The target was a WYL domain-containing protein from Pirellulaceae.

Target sequence: MNRIKSSQQASSRSHAISRVRQQVSKAMRDPDRWVIRITYRDADGVVTDRRVSPTRWKNDYLFRALCTGRGDHRQFDIRRIESIKLDNAADVLMHEGVIKK

Starting nanobody, numbered sequentially along the chain: QVQLQESGGGLVQPGGSLRLSCAASGSISGSYTMGWYRQAPGKQREPVAISFQKSPPVYAEPVKGRFTISRDNAQNKVYLQMNSLKPEDTAVYYCWLRDVRRGIDSWGQGTQVTVSS

Backbone model:
């Protein structure tokens, strides 16, 4: 009983992480078309909503991305992503293109 | 490091045309986006036109149908053809390049466009 539930939970978590990896990679392969919109839990437990353009993988879990509203490049852990959606890159750039002071 | 050099700005009457050019030089990766932003006095810098490597270009609503961006990837240049110019188009126009792989933005020094009688 417990082994079956633990195995199903491990399989579901692995499938969820694999799906996030696939969406990050899709945006990375076609940055003209896609950015990702994520809810992300940082090391301090703070959850933020971010739109980022993935640029490269560092390893199986860590990727680097351009934060579109700030213009800086940061590292993200796919295990800390709580939700993910592909957004149109051009719409995000044109909407968030105003340079903040 | 990427350097951007703009040219083609100036004074023009309403209804006139100008063509802006921007040449990129230096350490340019094979994956980059280029475009034009503008900043009018007392306003924030805003996007005007963006030229992607593979996707069609995009334009800000106020310039659609009047401005055309084009790109020469072999020479790392981007152009902005500005037709039917209006006084509202008066601004400093900045060339912009984003190195997609490194996540680094580069900016030109700007070129003044003035549309006045």
């Amino acid at each position: 009983m417990n082994r079956i539930k633990s195995s199903q939970q491990a399989s579901s978590r692995s499938h969820a992480i694999s799906r996030v990896r696939q969406q990050v990679s899709k945006a990375m392969r076609d940055p003209d078309r896609w950015v990702i919109r994520i809810t992300y839990r940082d090391a301090d437990g703070v959850v933020t909503d971010r739109r980022v353009s993935p640029t490269r993988w560092k390893n199986d879990y860590l990727f680097r991305a351009l934060c579109t509203g700030r213009g800086d490049h940061r590292q993200f852990d796919i295990r800390r992503i709580e939700s993910i959606k592909l957004d149109n890159a051009a719409d995000v750039l044109m909407h968030e293109g105003v340079i903040k002071k | 490091q990427v350097q951007l050099q703009e040219s083609g700005g100036g004074l023009v009457q309403p209804g006139g045309s100008l063509r802006l050019s921007c040449a990129a030089s230096g350490s340019i990766s094979g994956s980059y986006t280029m475009g034009w932003y503008r900043q009018a006095p007392g306003k924030q810098r805003e996007p005007v036109a963006i030229s992607f490597q593979k996707s069609p270009p995009v334009y800000a609503e106020p310039v659609k149908g009047r401005f055309t961006i084009s790109r020469d990837n072999a020479q790392n240049k981007v152009y902005l053809q500005m037709n039917s110019l209006k006084p509202e188009d008066t601004a400093v126009y900045y060339c912009w390049l984003r190195d997609v792989r490194r996540g680094i933005d580069s900016w030109g020094q700007g070129t003044q466009v003035t549309v006045s009688s």

All structures and binding outcomes here are predictions from modelled interfaces, not measurements.

The first nanobody mutant combined F52→L and Y59→W in CDR2 with G103→A in CDR3. F52 had rested against target D32, A90 and L93, while Y59 grazed target M94 and G103 grazed target L66, G71 and H73. The mutant was predicted to bind less tightly than the starting design, which remained the current lead. It had no reliable binding pose, and no single swap could be blamed.

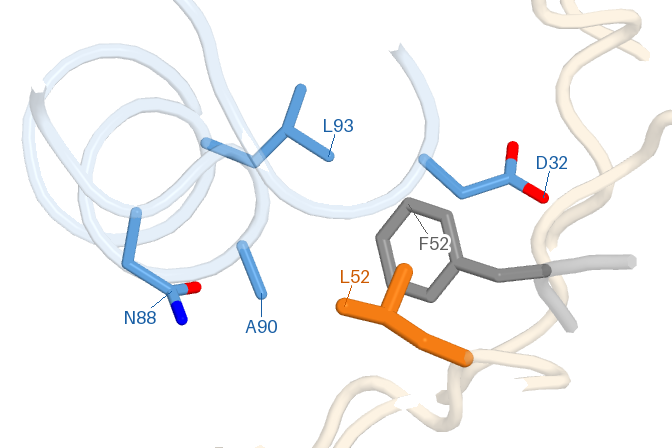
F52→L near target D32, A90 and L93, with the old side chain gray, the new one orange and target residues blue. These views use one predicted model apiece and draw its polar contacts as dashes; the text follows the consensus of the predictions, so the two can differ.

Q53→A changed a CDR2 residue whose backbone hydrogen-bonded to target D32. Predicted binding was better, and this mutant became the current lead. Alanine kept the bond, suggesting that the glutamine side chain was dispensable, but the contacts did not explain the gain.

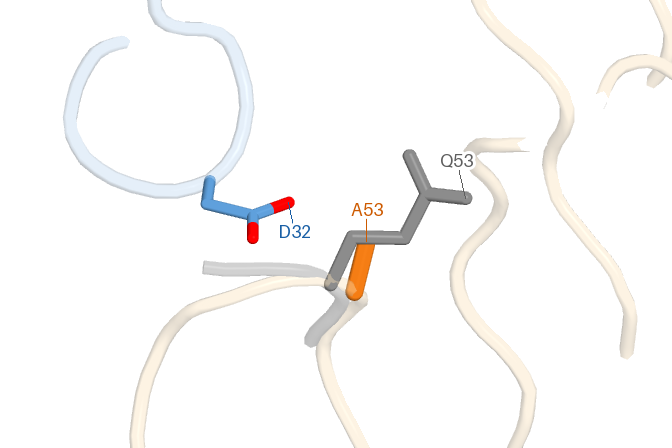
Q53→A beside target D32.

D105→L replaced a CDR3 aspartate lying against target G71. The modelled effect on binding was negligible, and the swap was not kept. Leucine also reached target L66 and V98, and binder T33 and R98 gained hydrogen bonds. Contacts lost at binder S55, W96 and R98 may have offset these additions.

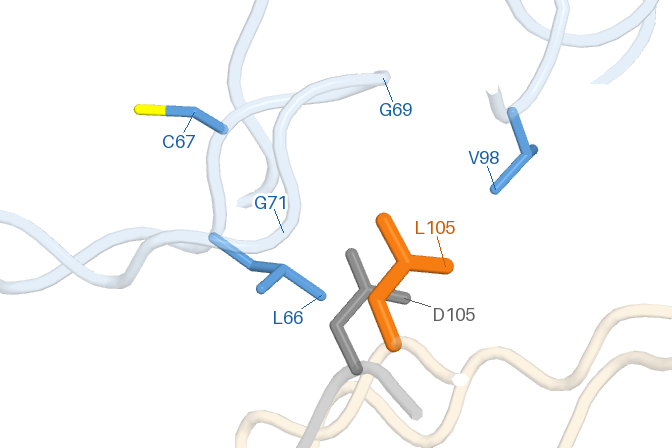
D105→L near target L66, G71 and V98.

S55→A altered another CDR2 residue bonded through its backbone to target D32. This variant was expected to bind as well as the current lead and was set aside. Alanine only brushed D32, so the lost bond probably contributed little.

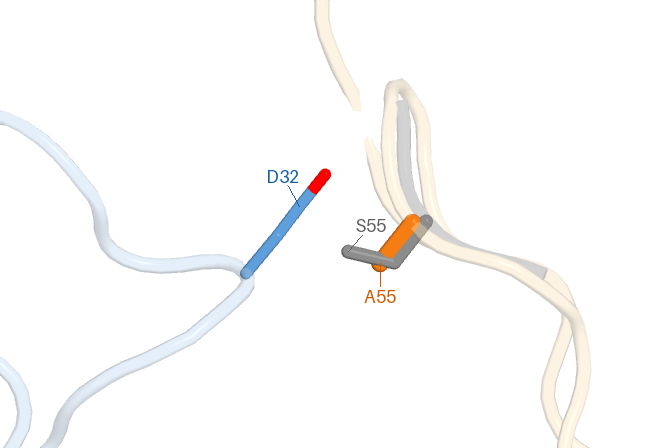
S55→A beside target D32.

G103→L added a side chain where glycine had lightly touched target T55, L66 and H73. Computed binding was far worse than that of the current lead. No dependable pose emerged, possibly because a branched hydrophobic group suited the polar surface around T55 and H73 poorly.

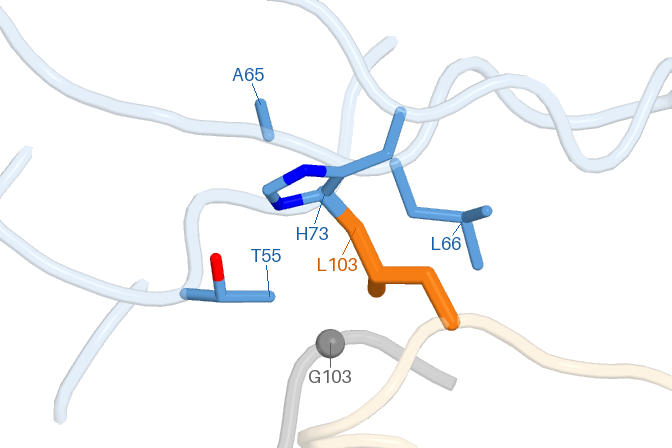
G103→L near target T55, L66 and H73.

F52→L was next combined with V58→P in CDR2 and W96→Y in CDR3. F52 had contacted target D32, A90 and L93, V58 target A90 and M94, and W96 target L93. Predicted engagement was comparable, leaving the current lead unchanged. Leucine merely grazed A90, proline retained M94, and tyrosine met target V98. New hydrogen bonds from binder Y37 and R98 may have compensated for the thinner packing.

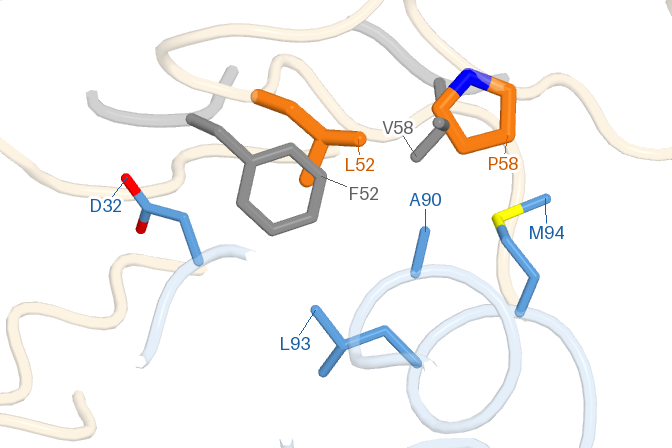
F52→L and V58→P near target D32, A90, L93 and M94.

Another mutant carried F52→I, K54→V and D105→Y. F52 had covered target D32, A90 and L93, the CDR2 backbone at K54 had bonded to D32, and D105 had touched target G71. It was predicted to bind less tightly than the current lead. Isoleucine lost L93, valine lay against target R33, and tyrosine stayed on G71. Binder positions 53 to 55 all lost their backbone bonds to D32, a plausible cost despite new bonds from binder S31 and R98.

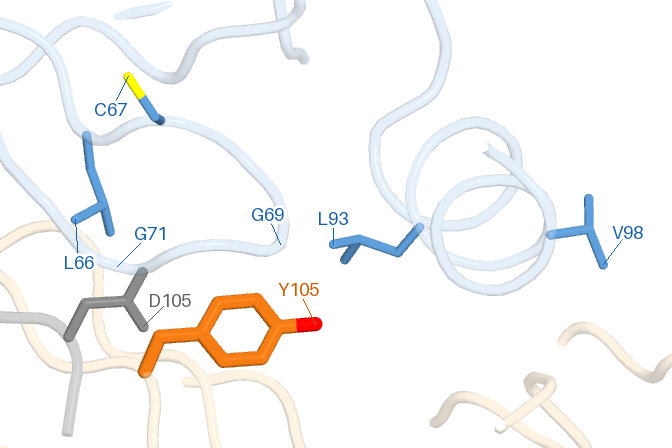
D105→Y near target L66, G71, L93 and V98.

K54→L, S55→E and D105→E changed two residues with backbone bonds to target D32 and one touching target G71. Modelled binding was on par with the current lead, which was retained. L54 kept its bond, E55 exchanged its bond for packing on D32 and a salt bridge to target R33, and E105 bonded to the G71 backbone. These exposed polar interactions may have done little more than replace bonds to water.

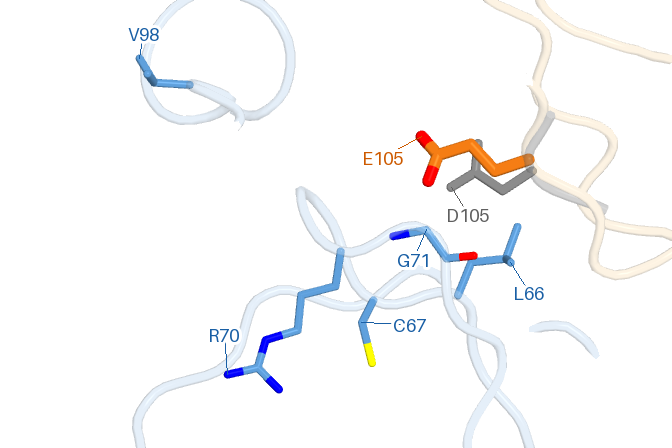
D105→E near target L66, G71 and V98.

K54→R preserved the charge of a residue bonded through its backbone to target D32. It had little predicted effect on binding and was not adopted. Arginine kept that bond, although binder S55 lost its own. As with leucine, the main chain appeared to supply the contact.

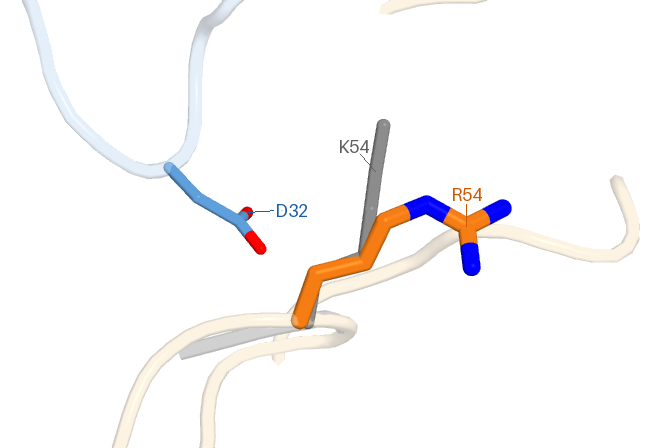
K54→R beside target D32.

F52→L was then paired with R98→Q and G103→D, both in CDR3. F52 had lain against target D32, A90 and L93, R98 against target L66, and G103 loosely against target T55, L66 and H73. The variant was expected to bind more weakly than the current lead. Aspartate hydrogen-bonded to T55 and H73 and formed a salt bridge with target R56, while glutamine retained L66 and leucine only skimmed D32 and A90. Losing the ring or the arginine may have outweighed the new bonds, though F52→L had been tolerated in another combination.

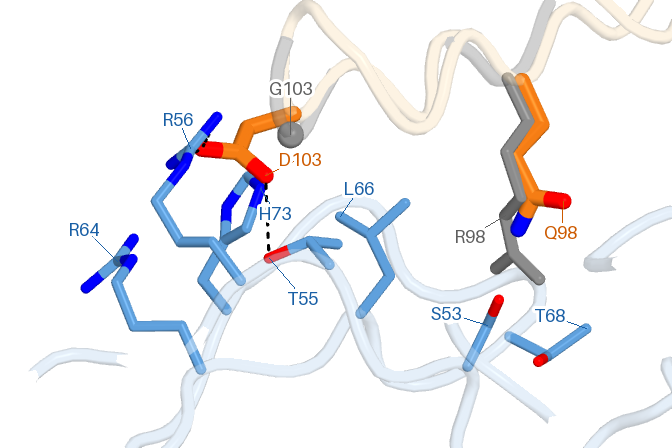
G103→D and R98→Q near target T55, R56, L66 and H73.

A53→Y, Y59→N and G103→E were introduced together. A53 had bonded to target D32 through its backbone, Y59 had grazed target M94, and G103 had grazed target T55, L66 and H73. Predicted binding matched the current lead, and none of the swaps was kept. Positions 53 and 59 retained their contacts, while glutamate bonded to T55 and formed salt bridges with target R56 and R64. The acid seemed to suit this basic patch, and the contacts did not explain the absence of a net gain.

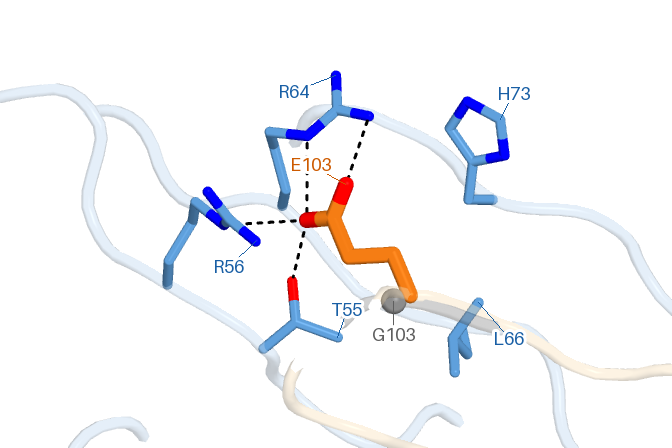
G103→E near target T55, R56 and R64.

The next mutant joined S55→R, G103→E and D105→L. The old residues had provided, respectively, a backbone bond to target D32, light contact with target T55, L66 and H73, and packing on target G71. Modelled engagement improved, and all three swaps entered the current lead. E103 again paired with target R56 and R64, and L105 spread across target L66, T68, G71, D72 and V98. R55 lay against target D32 and R33, despite sharing the latter's charge. Charge pairing and broader packing probably acted together, but no swap could be credited alone.

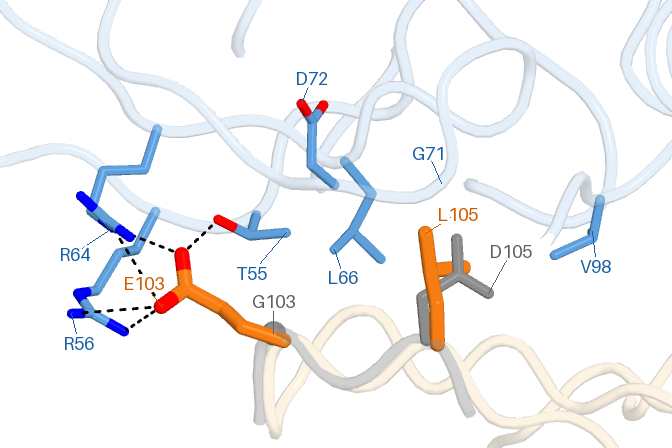
D105→L and G103→E near target T55, R56, R64, L66, G71 and V98.

T33→W enlarged a CDR1 residue that hydrogen-bonded to target D32. The variant was predicted to bind more tightly and became the current lead. Tryptophan still bonded to D32 and added packing against target P31 and L93, probably because indole offers both a hydrogen-bond donor and a broad nonpolar face. Binder framework residues Y37 and R45 gained contacts with target I99 and K100, respectively, while binder W96 lost L93 and binder R98 lost P31.

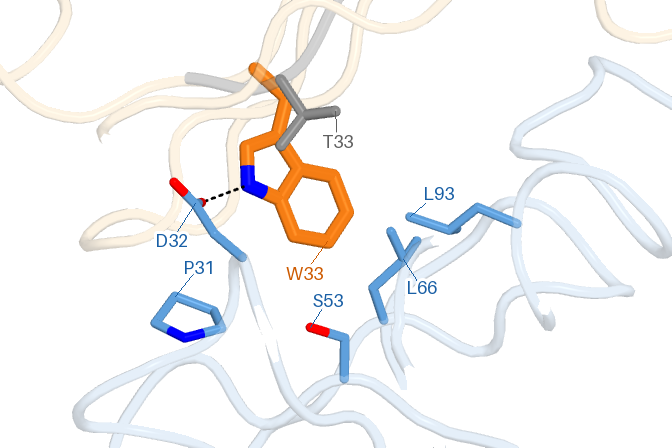
T33→W near target P31, D32 and L93.

W33→F, F52→Y and W96→Y exchanged three aromatic residues. W33 had engaged target P31, D32 and L93, F52 target D32, A90 and L93, and W96 target V98. Computed binding was far worse than that of the current lead. F33 touched P31 and D32 without a hydrogen bond, neither F33 nor Y52 reached L93, and Y96 made no stable contact. Uncovering L93 was a likely cost, although the swaps were not separated.

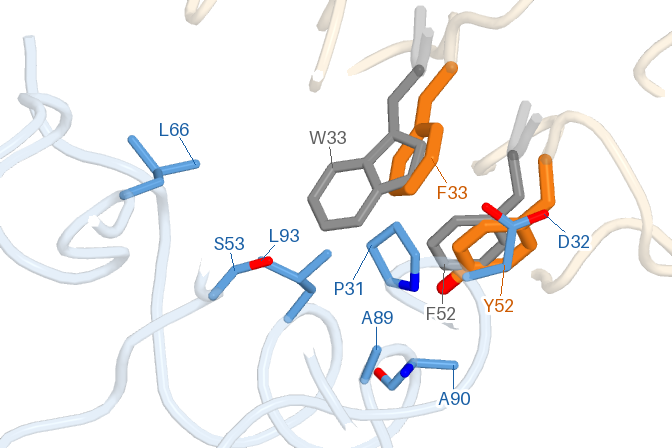
F52→Y and W33→F near target P31, D32, A90 and L93.

R55→H replaced an arginine that by now formed a salt bridge with target D30, bonded to target D32 through its backbone, and lay against D32 and R33. The predicted effect was minimal, so arginine stayed. Histidine hydrogen-bonded to D30 and kept the other contacts. Relief of repulsion from target R33 may have balanced the lost salt bridge.

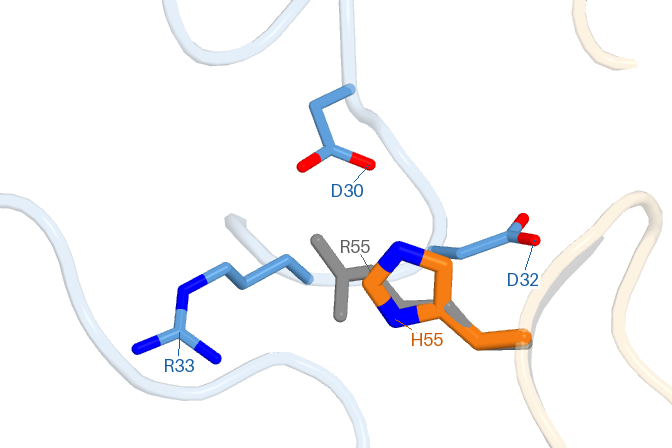
R55→H near target D30, D32 and R33.

I50→S changed a CDR2 residue nestled against target L93 and M94. This variant was expected to bind far less tightly than the current lead. It yielded no reliable pose, suggesting that small, polar serine could not replace the hydrophobic cover over this target helix.

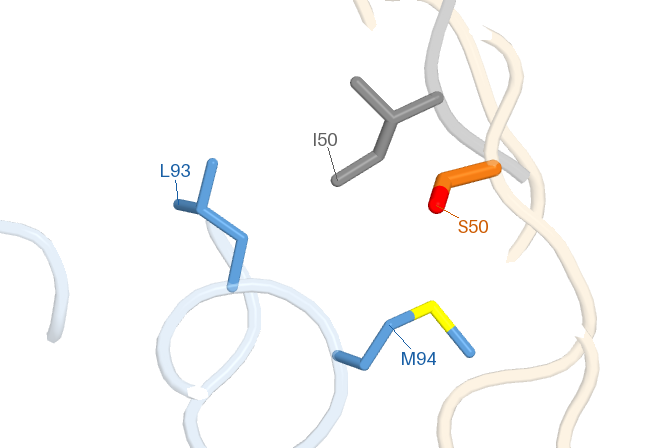
I50→S near target L93 and M94.

I50→L was combined with R98→G and E103→Q. I50 had contacted target L93 and M94. R98 had hydrogen-bonded to target S53 and T55 and rested on L66, while E103 had formed salt bridges with target R56 and R64. Predicted binding was far worse than that of the current lead, and the pose shifted. Leucine retained both contacts, but glycine had no stable partner, and glutamine made only a hydrogen bond to R64 and a contact with target H73. The two CDR3 losses were the likelier cause, though neither was tested alone.

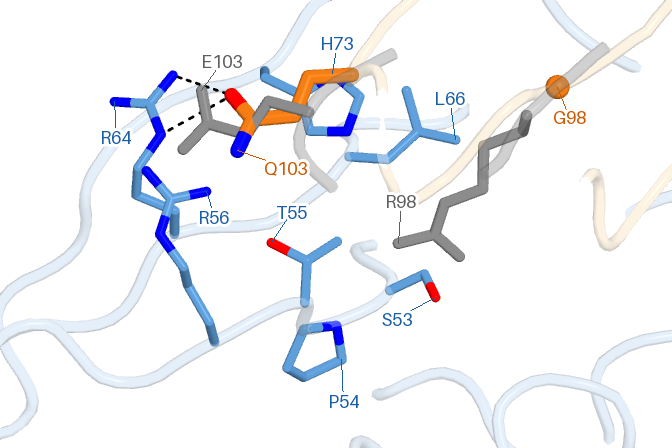
E103→Q and R98→G near target S53, T55, R56, R64 and L66.

The best design overall carried T33→W, Q53→A, S55→R, G103→E and D105→L. It was predicted to bind far better than the starting nanobody, with a confidently modelled interface.

Final sequence: QVQLQESGGGLVQPGGSLRLSCAASGSISGSYWMGWYRQAPGKQREPVAISFAKRPPVYAEPVKGRFTISRDNAQNKVYLQMNSLKPEDTAVYYCWLRDVRREILSWGQGTQVTVSS

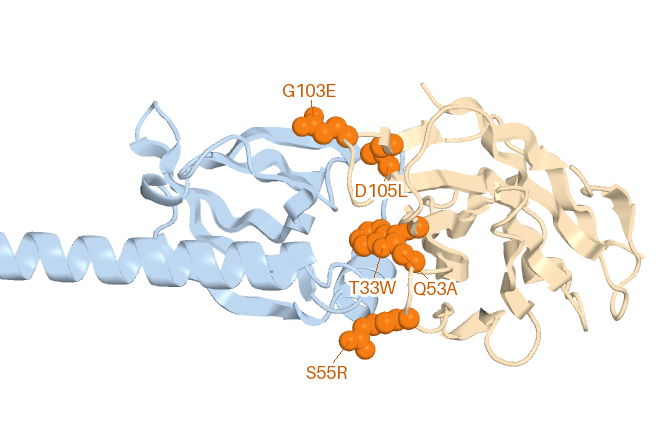
The final complex, with the target pale blue, the binder pale orange and side chains that differ from the start shown as orange spheres.

Overall, the predictions favored hydrophobic cover over target A90, L93 and M94, supplied by binder I50, F52 and V58 with framework P47. They also favored tryptophan at binder position 33, bridging target P31 and L93 while bonding to D32. Binder positions 53 to 55 held target D32 through their backbone and tolerated varied side chains. In CDR3, the preferred combination was R98 bonding to target S53 and T55, E103 facing target R56 and R64, and L105 against target G71 and V98. The clearest swaps to avoid were serine at binder position 50 and leucine at 103. Exchanging the aromatics at 33, 52 and 96 together was also disfavored, as were both combinations that removed binder R98.